Fitting a minibinder to ketodeoxygluconokinase

How does a small protein cover a nonpolar surface while accommodating the charges around it? This site on ketodeoxygluconokinase from Enterobacterales presents helices bearing alanine, valine, leucine and methionine, with aspartate and arginine close by. All structures and outcomes here are computed, and none is measured in the laboratory.

Target sequence: MIFDNNYRPRLWASKEETQQVYQQMLECTDIAFLTLDDEDALWGQQPVEDVIARTHNAGVKEVVVKRGADSCLVSIAGEGLVDVPAVKLPKEKVIDTTAAGDSFSAGYLAVRLTGGSAEDAAKRGHLTASTVIQYRGAIIPREAMPA

Starting 74-residue minibinder: DEEEERLLRFAYNLLALLERSGASKDVVFFDIDSDGIVYTAVIKGGKITSSSYRPDRSSEDLLRFLKRFRIRRR

Binder helix 1 lies along the target helix carrying D102, A106 and A110, while binder strand 1 and helix 2 meet the target helix carrying V21 and M25. Mutations are always in the binder, and each mutant is built on and compared with the best design so far.

1. E3Q+N13M changes helix 1, where E3 hydrogen-bonds to target N6 and N13 grazes target S103 and A106. The pair is predicted to be affinity-enhancing and is carried forward. Q3 has no steady partner, M13 packs against target S103, and binder V27 leaves target I2. Methionine's longer nonpolar chain may fit better, but the two mutations are not tested separately.

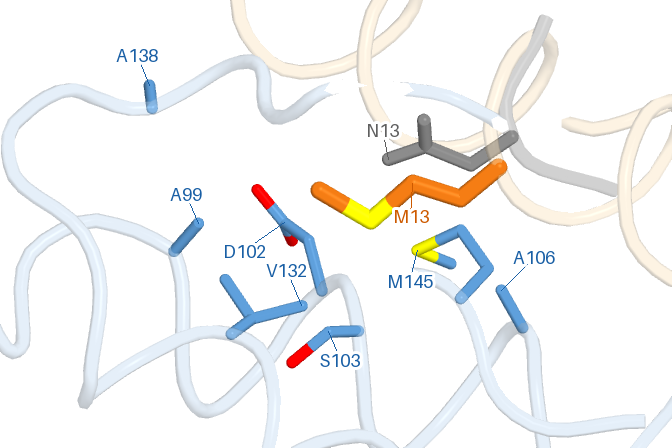
N13M near target S103, A106 and M145, with the old side chain gray, the new one orange and target residues blue. Dashes in these pictures mark polar contacts in a single prediction; a bond that most other predictions lack is treated as absent in the text.

2. R72Y replaces a helix 2 arginine that has no lasting target contact. This mutant is predicted to bind more strongly than the best design so far and is kept. Y72 also lacks a partner, while binder L62 gains target M25 and binder L63 loses target Q24. These contacts do not clearly explain the gain.

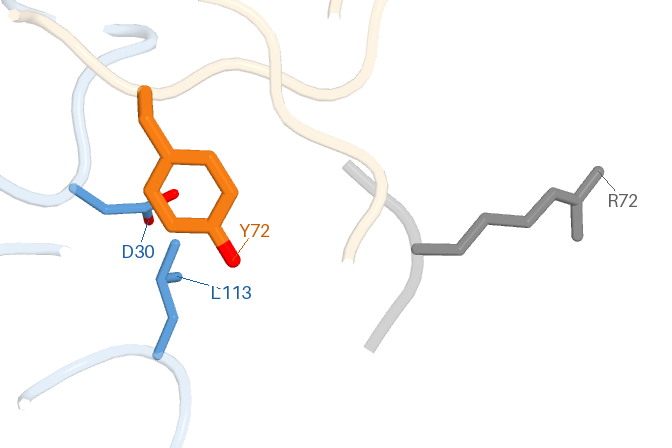
R72Y near target D30 and L113, with the old binder laid onto the new pose.

3. V38T+L62F alters strand 2, where V38 brushes target V21 and M25, and helix 2, where L62 rests on target V21, Q24 and M25. The mutant is a comparable hit in the prediction and is set aside. T38 packs against target M25, which F62 only skims. Binder R20 gains target E143 and binder K67 gains target C28, perhaps offsetting the lost packing.

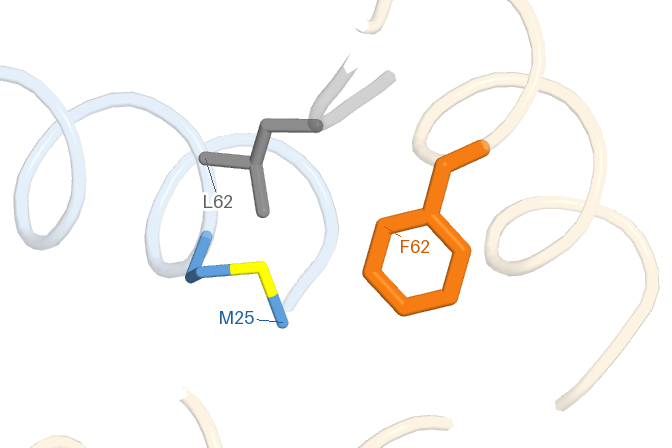
L62F beside target M25, with the old binder laid onto the new pose.

4. L14V+G36S changes a helix 1 leucine seated on target A106, L109 and A110, and a strand 2 glycine grazing target W12 and T18. Judged against the best design so far, it confers greatly diminished predicted binding and is dropped. No reliable pose emerges. Valine is shorter and less suited to helices, a plausible cause, although G36S may contribute.

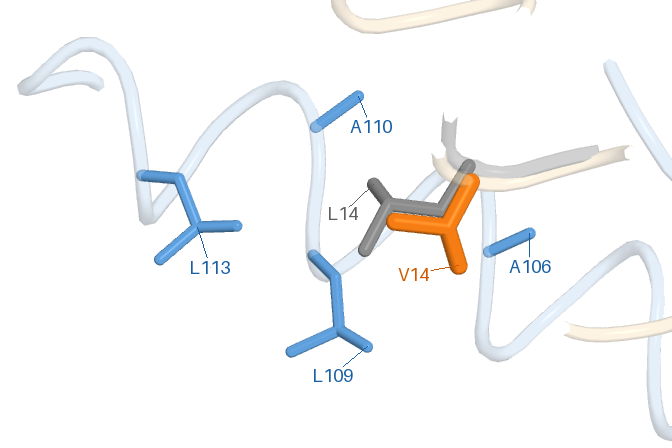
L14V facing target A106, L109, A110 and L113.

5. L17Q replaces a helix 1 leucine touching target A106, A110, M145 and P146. What it does to modelled binding is essentially nothing, so leucine stays. Q17 loses target A106, retains the other partners and hydrogen-bonds to target R124 and T128. Those bonds may just repay the cost of removing water from the amide.

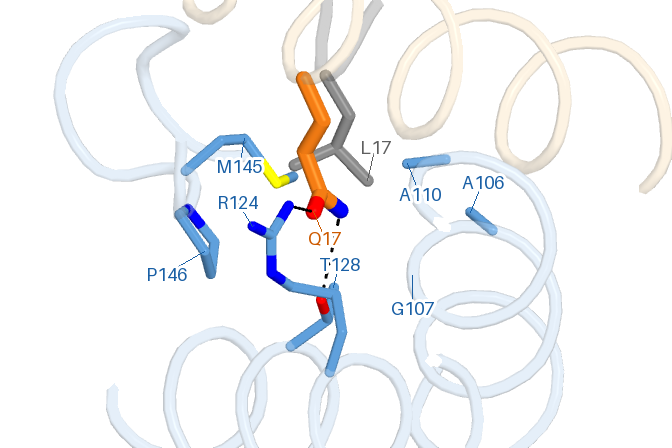
L17Q among target A110, R124, T128 and M145.

6. F10M+L62I changes F10, which lies against target D102, S105, A106 and L109 from helix 1, and L62, which covers target V21, Q24 and M25. The computed effect is affinity-enhancing, and both are kept. M10 retains only target D102 and S105, and I62 only target V21. Flexible methionine might ease the fit, but the reduced contacts do not explain the gain or assign it to either mutation.

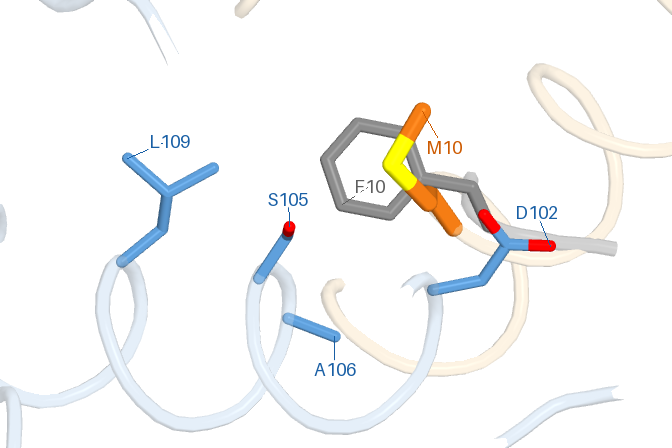
F10M against target D102, S105, A106 and L109.

7. D31S removes a strand 1 charge that just reaches target M25. This mutant is expected to bind about as strongly as the best design so far and is not retained. S31 skims target F3, D4 and M25, and binder D35 gains a salt bridge to target R10. Position 31 seems peripheral.

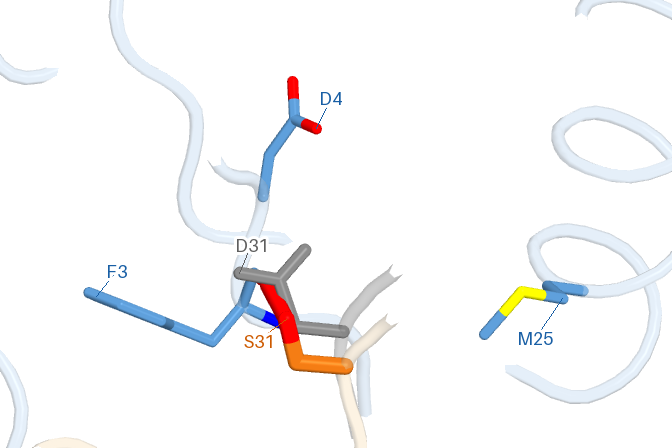
D31S near target F3, D4 and M25.

8. R9D+L14N alters helix 1. R9 touches target A99 and A138 and forms a salt bridge with target D102, while L14 covers target A106, L109 and A110. The mutant is a far weaker predicted hit and is discarded. It cannot be placed with confidence. Charge repulsion at position 9 and a polar amide on a nonpolar patch could both contribute.

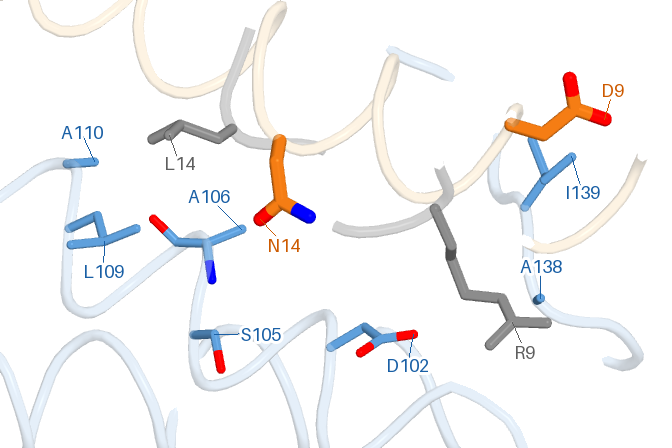
R9D+L14N near target D102, A106, L109 and A110.

9. I71R+R73F changes the end of helix 2, where I71 now has no steady partner and R73 forms a salt bridge with target D30. Against the best design so far, it confers no appreciable change in predicted binding and is set aside. Neither new residue holds a target contact, suggesting that this bridge is dispensable.

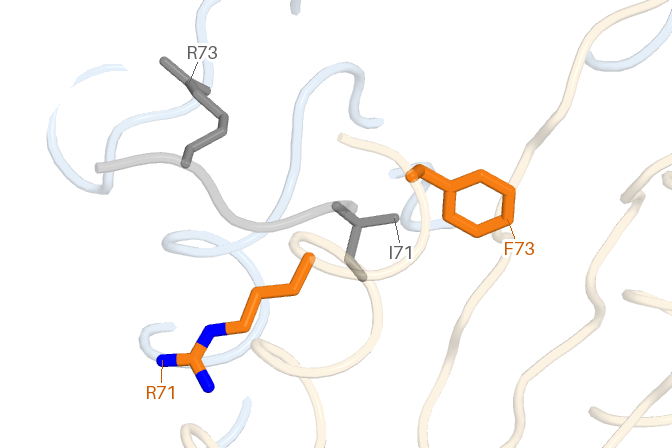
I71R+R73F with the old binder laid onto the new pose and no target residue close enough to draw.

10. S21R+I32L changes S21 in helix 1, which has no stable contact, and I32 in strand 1, which touches target V21 and M25. Its effect on predicted binding is to improve it, and both are kept. The pose shifts, and L32 spans target T18, V21, Y22 and M25. R21 packs against target A110 and V111 and hydrogen-bonds to target T114 and the A110 backbone. Together these gains may outweigh its closeness to positively charged target R124.

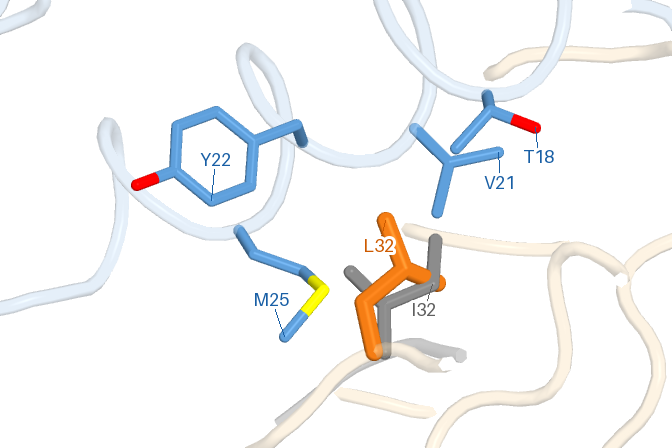
I32L among target T18, V21, Y22 and M25.

11. D33F replaces a strand 1 aspartate lightly touching target T18. The mutation is modelled as affinity-reducing and is dropped. F33 finds no steady partner. An unburied aromatic ring may be unfavorable, although the contacts offer little explanation.

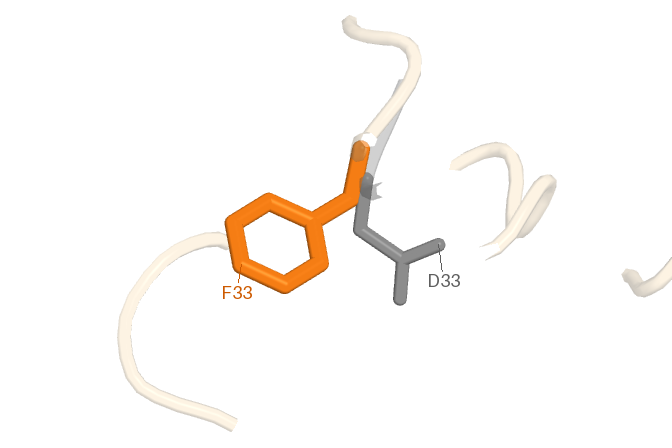
D33F, with no target residue close enough to draw.

12. F29I+F30A removes two strand 1 rings that rest on target L109 and M25, respectively. This mutant is predicted to bind about as strongly as the best design so far, which stays unchanged. I29 loses steady contact and A30 only brushes target M25, so neither ring appears essential.

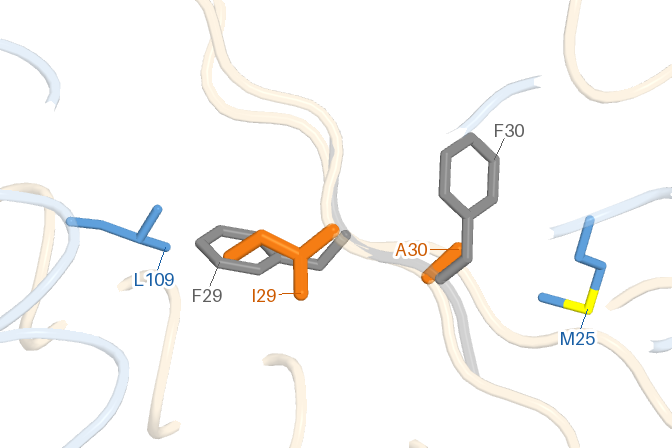
F29I+F30A near target M25 and L109.

13. V38I enlarges a strand 2 valine now packed against target M25. The mutant is a comparable computed hit and is not kept. I38 reaches target V21 as well, suggesting room for an extra carbon but little benefit from it.

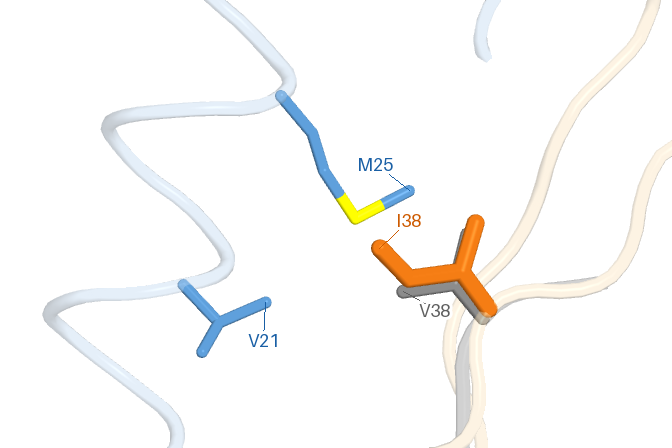
V38I beside target V21 and M25.

14. S52R+L63M changes S52 in strand 3, which has no steady partner, and L63 in helix 2, which grazes target Q24 and C28. Judged against the best design so far, it leaves predicted binding about the same and is set aside. R52 stays unengaged, and M63 settles against target C28, apparently a minor contact.

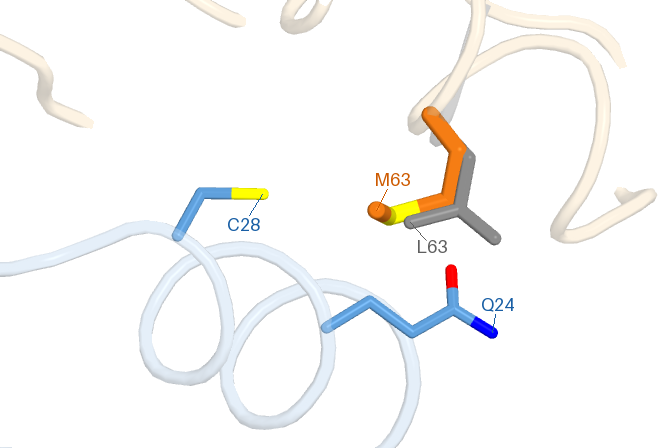
L63M near target Q24 and C28.

15. S52T+R57L alters strand 3 and a loop at positions without lasting target contacts. It does essentially nothing to computed binding and is not retained. Neither new residue engages the target, which probably explains the tolerance. Elsewhere, binder Y72 gains target L113 and binder R9 loses packing against target D102.

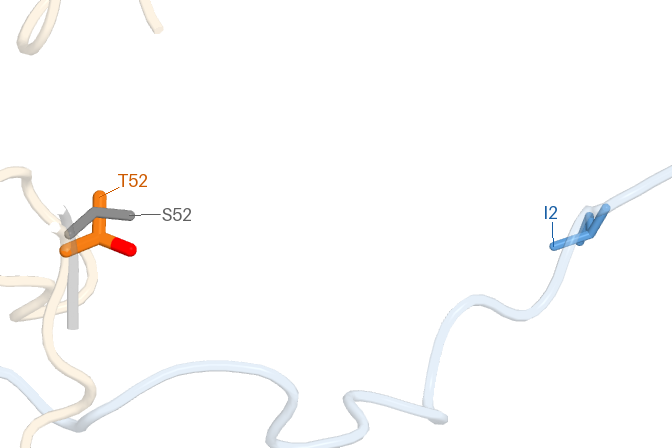
S52T near target I2.

16. E19K+L66A reverses a helix 1 charge paired with target R142 and shortens a helix 2 leucine touching target M25 and C28. The pair is predicted to be affinity-neutral and is set aside. K19 has no steady partner and A66 keeps only target C28. New packing by binder M13 against target A106 and V132 may compensate.

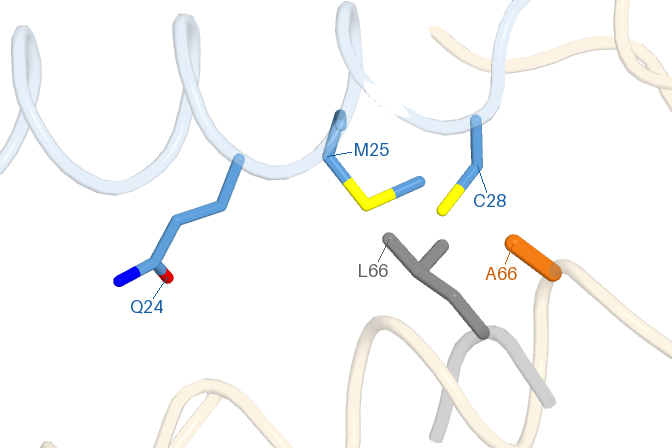
L66A near target Q24, M25 and C28.

17. R9E+R54K changes R9, which contacts target A99, D102 and A138, and loop residue R54, which brushes target L11 and A13. This mutant is expected to bind more weakly than the best design so far and is dropped. The pose shifts, E9 only grazes target A138, K54 is unengaged, and binder E19 loses its bridge to target R142. Repulsion from target D102 is a likely cause, though R54K may contribute.

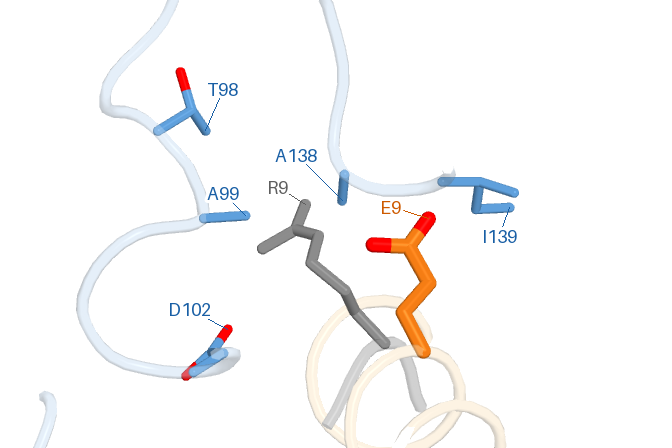
R9E near target A99, D102 and A138.

18. R9V+L66Y replaces the same arginine, bridged to target D102, and the leucine resting on target M25 and C28. The mutant is a comparable predicted hit and is not kept. V9 packs against target A138, as binder M13 now does, and Y66 against target M25. The salt bridge thus appears replaceable, and avoiding negative charge at position 9 may matter more.

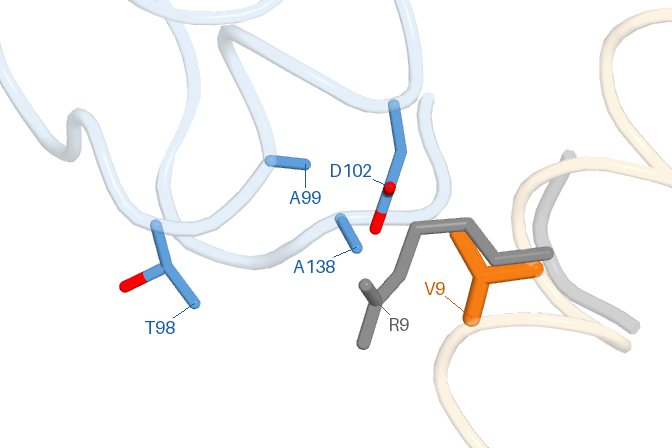
R9V near target T98, A99, D102 and A138.

The best design overall is mutant 10, carrying E3Q+F10M+N13M+S21R+I32L+L62I+R72Y. Its predicted binding is far better than that of the starting design, and its interface is modelled with confidence.

Final sequence: DEQEERLLRMAYMLLALLERRGASKDVVFFDLDSDGIVYTAVIKGGKITSSSYRPDRSSEDILRFLKRFRIYRR

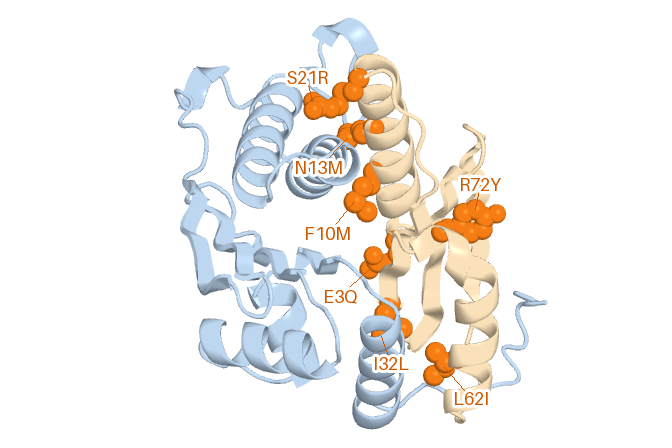
The final complex, with the target pale blue, the binder pale orange and side chains that differ from the start as orange spheres.

The predictions favor a binder whose helix 1 lays nonpolar side chains along the target: M10 by target S105, M13 by target S103 and M145, and L14 over target A106, L109 and A110. Binder position 17 accepts leucine or a hydrogen-bonding glutamine, position 9 accepts arginine or valine, and arginine at 21 reaches target T114. On the patch around target V21 and M25, they favor aliphatic residues such as binder L32 and I62. The gains at these positions all come from paired mutations, so individual credit is uncertain, whereas binder Y72 helps alone for no evident reason.

The binder's rings at 29 and 30 and its salt bridges from 19 and 73 appear negotiable. The changes to avoid are phenylalanine at 33 and, judging from paired mutations, a shorter or polar residue at 14 and an acidic residue at 9, facing target D102.